A nanobody against a Maribacter DUF3108 protein

We began with a nanobody that laid its CDR3 across the strands of a DUF3108 domain-containing protein from Maribacter, with CDR2 against a neighboring loop. Every structure and outcome here was computed; none was measured.

The target: MKSKIWIFLTSIFIFISLNAQDINGKWIEFEIPNSLRSKQVNIIEIKNDSLFSYDFNQLQEKTKIKISENSISLLDTLKVDYKFSGHNILELRPYYKNKKIDEPAIFHRLLPTKLGSNVKGDFEGFSYTVQLEKENLSFKLGEKRSIKDLIRIYYPPLVSDMVSINSFAGTSFLCFYQLGIIRYAFPIIELKKSSMIIYGIPYHKGEIILSKVE

The starting nanobody: QVQLQESGGGLVQAGGSLRLSCAASERTFGIRAMGWFRQGPGKEREFAAAIWVREGVTYYADSVKGRFTISRDNDKNTVYLQMNSLKPDDTAVYYCAATVQRFLLFIDKEREYDYWGQGTQVTVSS

Backbone model:
Amino acid sequence: MKSKIWIFLTSIFIFISLNAQDINGKWIEFEIPNSLRSKQVNIIEIKNDSLFSYDFNQLQEKTKIKISENSISLLDTLKVDYKFSGHNILELRPYYKNKKIDEPAIFHRLLPTKLGSNVKGDFEGFSYTVQLEKENLSFKLGEKRSIKDLIRIYYPPLVSDMVSINSFAGTSFLCFYQLGIIRYAFPIIELKKSSMIIYGIPYHKGEIILSKVE
Amino acid sequence: QVQLQESGGGLVQAGGSLRLSCAASERTFGIRAMGWFRQGPGKEREFAAAIWVREGVTYYADSVKGRFTISRDNDKNTVYLQMNSLKPDDTAVYYCAATVQRFLLFIDKEREYDYWGQGTQVTVSS
């Protein structure tokens, strides 16, 4: 009796895990820079029957949702269709009264930042460089000056006035500022003394490795 | 740099109608949605109606459904709120708001709106 019940419960757990890409978690929106907006970084969390909306690390709204096979219902007449690309990319397309709202959004799953061995403390003042295509970009964390940023390669002419590392809920972010406002936040998958690896860059597939300048 | 100007407020008897207008400045690139919020005497500001400006899709608070209609002028940066069957409880300062956020789930929440007009008074007498 115990072994049959134990096997049955294990089978149910495995079946649930195998049959669903997990929509639960925190998701950061891929954003094109827009200096007119007041919201810094759009992060949402889906947690069973709840959706949480954040402006970066500040909770703005919590609402009840109903998740079905291909959609999320938020209001009686507001529905959001969703589509995965692998486990970590989520496309969201809202409908109201069955009418498509024609601007879908792309989100990347926030993953915990892995700290390398013996990595402790403040990265303030560290300098990093990266080679992307035809350009070598360099910056110093915490320095307030005109800084070419990673988005400049994809959306010129973008210049930030500071870059720093900030954290939220187990994920660290390489944040690029303009006039005291975070304009881009790139989640960090791995942070070591000699390097960091970022992801979630619009139109760039995969990860980017930044090397510390000695 | 989006500027919003409301007009059309005033005094009206219960059961009457008013039409509010909100003109957005000529620098309107990136406006995703426009909406109307209202603040009655001694009350918190509350959502009334909104429209996704490109798609023309509308959304209403339950308290105004069937009585209020939001619409847009495709040739102008202007939205309208037609208010019919007005009740004394509709007495409020009505604010026009606009958002430039690309992804907009909470069209009924003030925090989603980046720009605000100064408001226009609507008074509904018994």
């Amino acid at each position: 009796m115990k072994s049959k019940i134990w096997i049955f419960l294990t089978s149910i757990f495995i079946f649930i895990s195998l049959n669903a890409q997990d929509i639960n978690g925190k998701w950061i929106e891929f954003e094109i820079p827009n200096s007119l907006r007041s919201k810094q970084v759009n992060i949402i969390e889906i947690k069973n029957d709840s959706l949480f909306s954040y402006d970066f690390n500040q909770l703005q709204e919590k609402t009840k949702i109903k998740i079905s096979e291909n959609s999320i219902s938020l209001l009686d007449t507001l529905k959001v269709d969703y589509k995965f690309s692998g486990h970590n990319i989520l496309e969201l397309r809202p409908y109201y009264k069955n009418k498509k709202i024609d601007e879908p959004a792309i989100f990347h799953r926030l993953l915990p930042t892995k700290l390398g061995s013996n990595v402790k403390g403040d990265f303030e003042g560290f300098s990093y460089t990266v080679q992307l295509e035809k350009e070598n970009l360099s910056f110093k964390l915490g320095e307030k000056r005109s800084i070419k940023d990673l988005i400049r390669i994809y959306y010129p002419p973008l210049v930030s006035d500071m870059v720093s590392i900030n954290s939220f809920a187990g994920t660290s972010f390489l944040c690029f500022y303009q006039l005291g406002i975070i304009r881009y936040a790139f989640p960090i998958i791995e942070l070591k003394k000699s390097s960091m690896i970022i992801y979630g860059i619009p139109y760039h597939k995969g990860e980017i490795i930044l090397s510390k300048v000695e | 740099q989006v500027q919003l100007q409301e007009s059309g407020g005033g005094l009206v008897q219960a059961g009457g109608s008013l039409r509010l207008s909100c003109a957005a400045s000529e620098r309107t690139f990136g406006i995703r949605a426009m909406g109307w919020f209202r603040q009655g005497p001694g009350k918190e500001r509350e959502f009334a109606a909104a429209i996704w400006v490109r798609e023309g899709v509308t959304y209403y608070a339950d308290s105004v459904k069937g009585r209020f209609t939001i619409s847009r002028d495709n040739d102008k940066n202007t939205v309208y709120l037609q208010m019919n069957s007005l009740k004394p409880d509709d007495t409020a300062v009505y604010y026009c708001a606009a958002t430039v956020q690309r992804f907009l789930l909470f069209i009924d929440k003030e925090r989603e709106y980046d720009y605000w007009g100064q408001g226009t008074q609507v008074t509904v007498s018994s």

Numbering ran sequentially along each chain, without an antibody scheme. The binder's F103, L105 and F106 met largely hydrophobic strand surfaces, while its W52 rested on target Y96 and I101. Around them, binder R54 formed a salt bridge with target E103, as did binder K109 and R111 with target E61. This design was our first baseline, the best so far, on which new variants were built and judged.

1. The first swap, L105->Y, replaced a CDR3 leucine lying against target L51 and L74. With it, the binder was predicted to bind far less avidly. No reliable pose emerged, so we could only suspect that the larger, more polar tyrosine fitted poorly between those leucines.

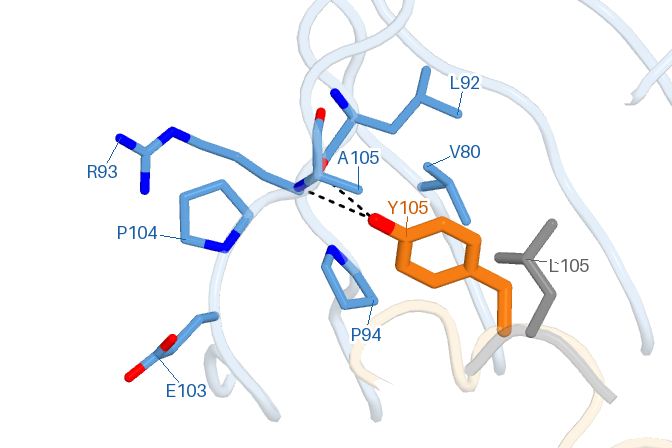
L105->Y with target V80, L92 and P94, showing the old side chain in gray, the new in orange and the target's residues in blue. The close-ups each come from a single predicted structure, whose polar contacts are dashed; the text goes by what most predictions agree on, which may be fewer bonds.

2. F106->V removed a CDR3 ring that spanned target L51, S53, E61, T63 and L74. In the model, the binder now bound far less readily. Valine's contacts could not be placed with confidence, but it was probably too short to cover that surface.

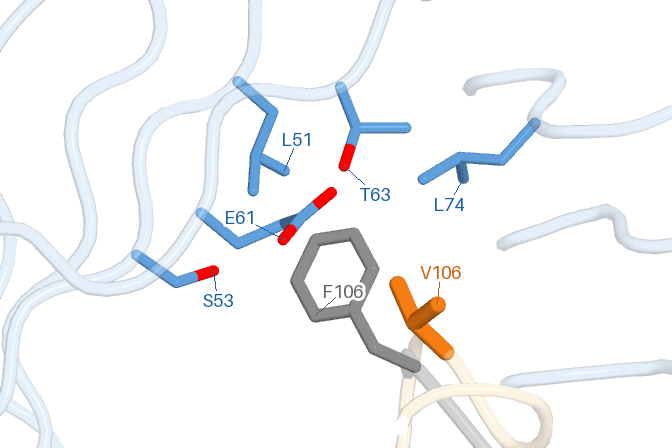
F106->V beside target L51, S53, E61, T63 and L74.

3. In CDR2, E55->T changed a glutamate that touched target I101 and made hydrogen bonds involving backbone atoms with target K99 and D102. If tested, it was expected to come out ahead of the baseline, and it was carried forward. Threonine packed against target I101 and hydrogen-bonded to its backbone. The pose shifted, trading contacts as far away as CDR3, so the benefit may have come partly from reseating the binder.

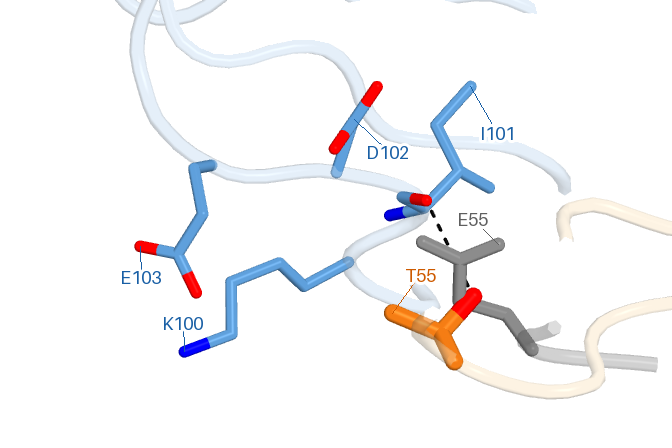
E55->T against the target loop from K100 to E103.

4. F106->N put an amide where the ring now rested on target T63. The predicted outcome was a loss of binding. Asparagine only grazed target E61 and T63, suggesting that a small polar group could not supply the ring's packing.

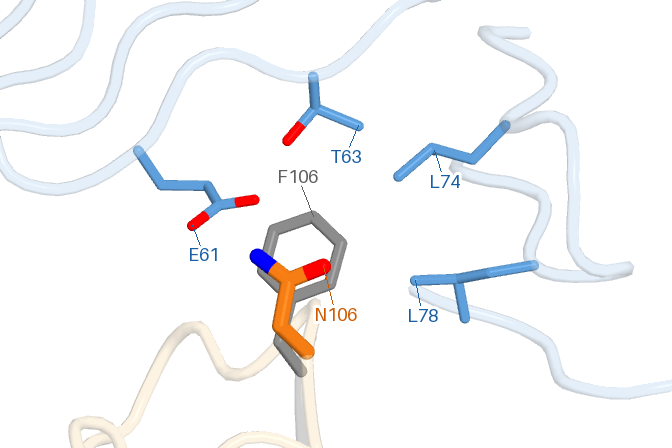
F106->N near target E61, T63, L74 and L78.

5. Over in CDR1, F29->Y added a hydroxyl to a ring touching target N34. The computed verdict was neutral, and phenylalanine stayed. Tyrosine brushed target I32, P33 and N34, an edge of the interface that apparently tolerated either ring.

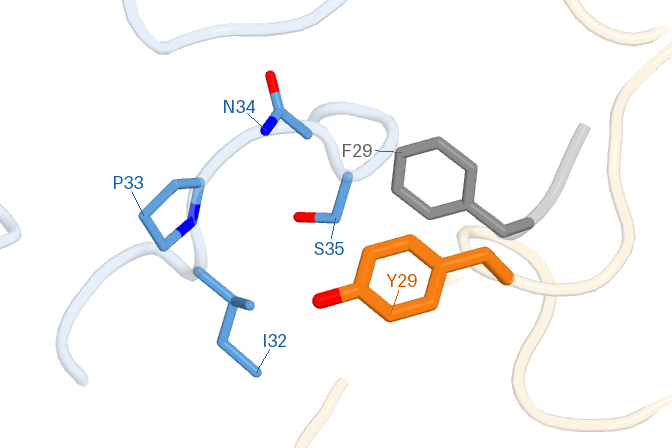
F29->Y alongside target I32, P33, N34 and S35.

6. T99->S trimmed a methyl from a CDR3 residue with no lasting target contact. Owing to this swap, the modelled complex strengthened, giving us a new baseline. Serine had no lasting contact either. Binder V57 regained target Y96 while CDR3 shed some packing, so the contacts offered no clear explanation; an effect on loop shape was possible.

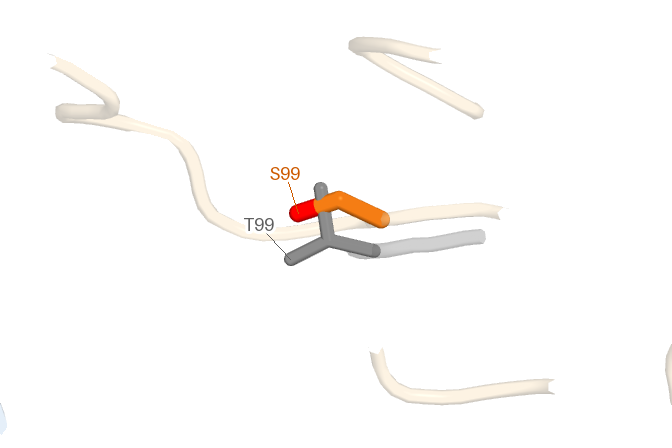
T99->S, with no target residue near enough to draw.

7. F106->W enlarged a ring that by then lay on target E61, T63 and L78. With tryptophan, the binder was predicted to bind about as before, so the baseline stood. The indole covered target E61 and L74, suggesting that either large aromatic could serve here.

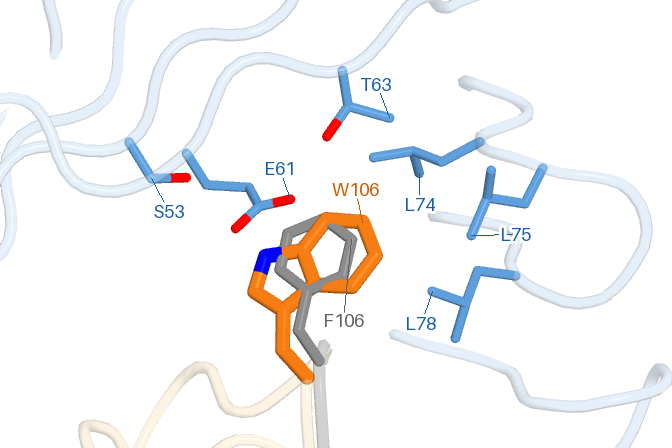
F106->W among target E61, T63, L74 and L78.

8. F103->M exchanged the CDR3 ring nestled among target V80, L92, A105 and F107 for a flexible chain. The binder was now computed to bind less readily. Methionine kept those partners and added target P94, so lost contacts did not explain it. Perhaps a rigid, flat ring filled this hydrophobic pocket better.

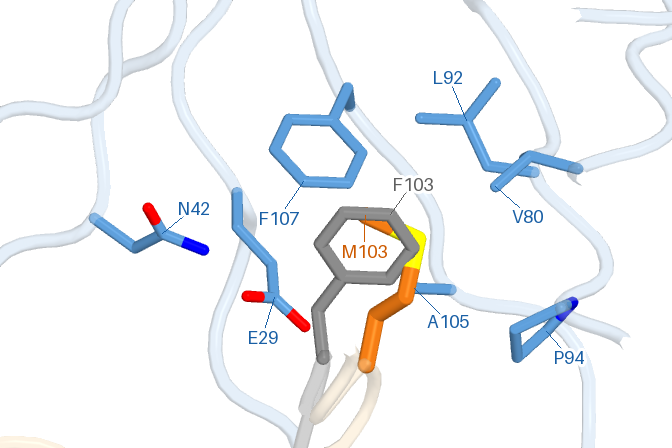
F103->M amid target V80, L92, P94, A105 and F107.

9. Next came R32->K/F103->L/R111->K. Besides the pocket ring, it replaced arginines in CDR1 and CDR3 that paired with target D102 and E61, respectively. In a test, this variant was expected to fall far behind the baseline. Neither lysine kept the salt bridge, and leucine missed target V80. Each swap looked conservative, yet any could have contributed.

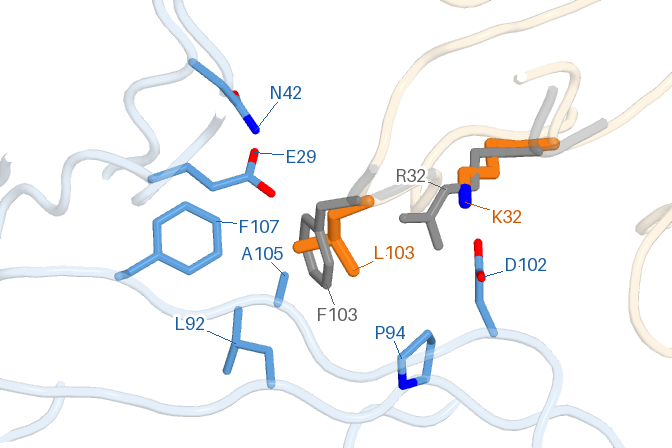
F103->L and R32->K with target L92, P94, D102, A105 and F107.

10. T55->I/F103->V/L104->V altered the threonine on target K100 and I101, the pocket ring, and a CDR3 leucine skimming target I101. The outcome was a predicted loss of binding. Isoleucine, lacking a hydroxyl, gave up the hydrogen bond and lay on target Y96. Binder V103 reached only target P94 and A105, and binder V104 grazed target L78. A looser loop contact and an underfilled pocket were both plausible causes.

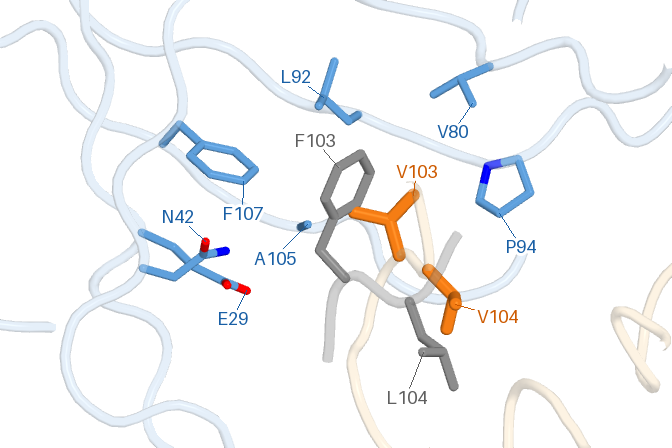
F103->V and L104->V near target V80, L92, P94 and A105.

11. F103->S put a small polar residue in place of the ring on target V80, L92, A105 and F107. Here the computed verdict was strongly unfavorable. Serine retained only target F107, and binder R32 and R111 lost their salt bridges. Emptying the pocket probably unsettled the surrounding interface too.

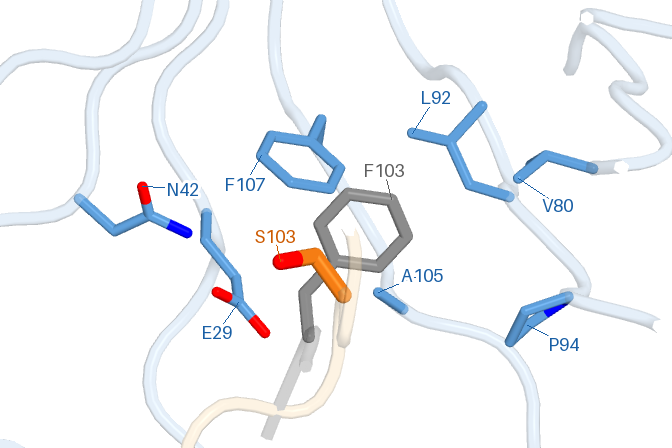
F103->S facing target V80, L92, A105 and F107.

12. R32->L/T55->F/Y115->N changed the arginine paired with target D102, the threonine bonded to target I101, and a CDR3 tyrosine brushing target L36. Owing to these swaps, the modelled complex weakened greatly. Phenylalanine lay along target K100, I101 and D102 without the hydrogen bond, leucine could form no salt bridge, and asparagine found no steady partner. Those lost polar interactions may have mattered, though the swaps could not be separated.

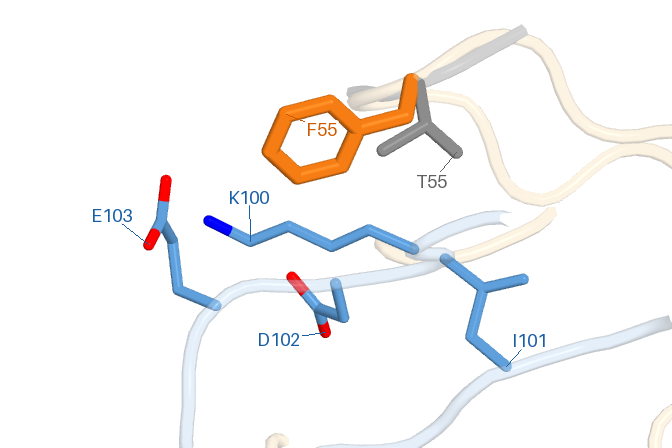
T55->F beside target K100, I101, D102 and E103.

13. G30->R/F106->W/E112->R replaced a CDR1 glycine without steady contacts, the ring on target E61, T63 and L78, and a CDR3 glutamate paired with target K39. With these, the binder was predicted to bind more avidly, and all three entered the baseline. Binder R30 reached target L36, the tryptophan covered target L51, S53 and E61, and binder R112 hydrogen-bonded to target S53. Binder Q101 also gained a hydrogen bond to target Q40, and binder R102 a salt bridge to target E29. Since tryptophan alone had been neutral, one or both arginines probably helped, perhaps in concert with it.

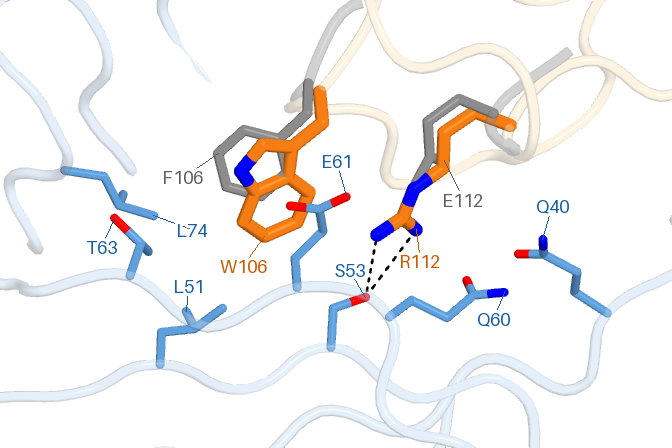
F106->W and E112->R with target Q40, L51, S53 and E61.

14. R112->K kept the positive charge of the residue bonded to target S53. In the prediction, the binder now bound less readily. Lysine made only glancing contact with target Q40 and S53, suggesting that arginine's reach and hydrogen-bonding geometry mattered beyond its charge.

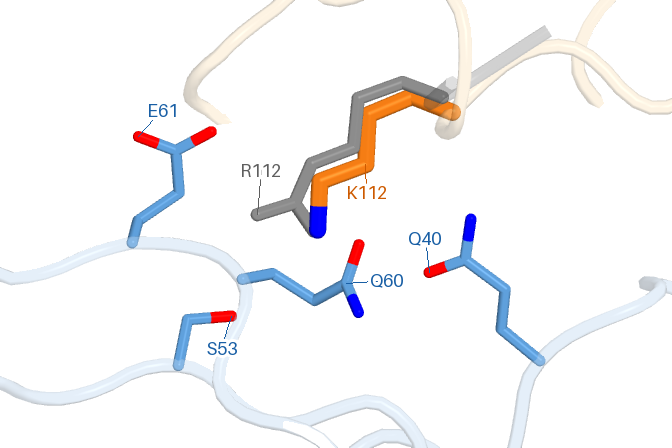
R112->K near target Q40, S53, Q60 and E61.

15. Y59->R/F103->R/D114->A changed a CDR2 tyrosine on target Y96, the pocket ring, and a CDR3 aspartate bonded to the backbone of target K39. If tested, it was expected to trail the baseline. The pose shifted, with binder R59 pairing with target D76 and the alanine's backbone bonding to target R37. Binder R103 left most of the pocket for salt bridges with target E29, E31 and D102. The new charge pairs apparently did not make up for what was lost.

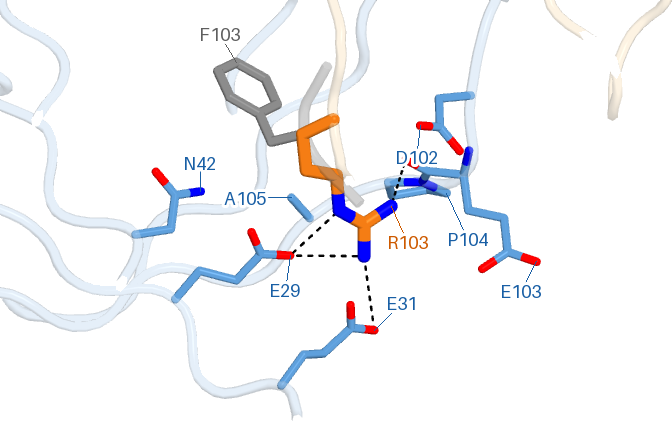
F103->R among target E29, E31, D102, E103 and A105.

16. R54->K/W106->V/D114->N replaced the CDR2 arginine paired with target E103, the indole on target L51, S53 and E61, and the aspartate bonded to target K39. The computed outcome was a loss of binding. In a shifted pose, lysine kept the salt bridge, but valine merely skimmed target L78 and asparagine held no steady contact. Losing the ring was a likely contributor, given the earlier valine result, though it was not isolated here.

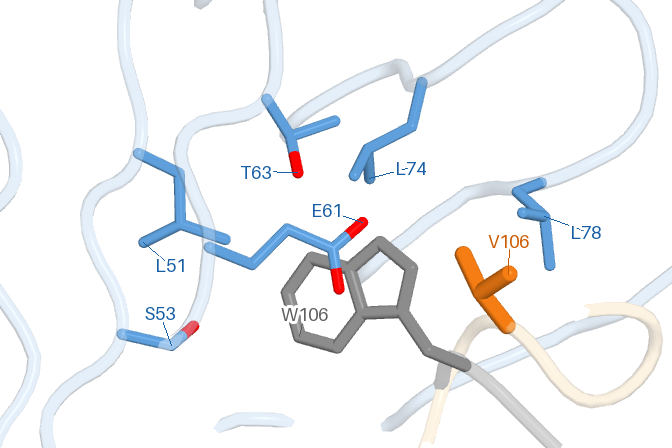
W106->V with target L51, S53, E61 and L78.

The best design overall was variant 13, carrying G30->R/E55->T/T99->S/F106->W/E112->R. It was predicted to bind far better than the start, with a confidently modelled interface.

Its sequence: QVQLQESGGGLVQAGGSLRLSCAASERTFRIRAMGWFRQGPGKEREFAAAIWVRTGVTYYADSVKGRFTISRDNDKNTVYLQMNSLKPDDTAVYYCAASVQRFLLWIDKERRYDYWGQGTQVTVSS

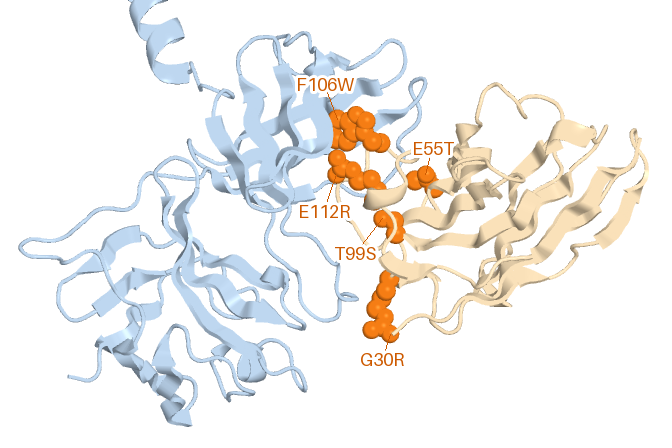
The final complex, with the target pale blue, the binder pale orange and the side chains changed from the start as orange spheres.

So what did this target want? The predictions favored aromatic anchors in CDR3: phenylalanine at binder position 103, in the pocket of target V80, L92, P94, A105 and F107, and phenylalanine or tryptophan at 106, near target E61. Between them, binder position 105 did far better with leucine than tyrosine.

Around that core, they favored a binder with threonine at 55 to bond to the target loop's backbone, serine at 99 for reasons the contacts left open, and arginine at 112 to reach target S53. Binder R30, R32 and R111 also belonged to the best design, though their support came only from combined swaps. What the predictions argued against was shrinking either aromatic anchor, trading pocket packing for salt bridges, and assuming that lysine could stand in for arginine.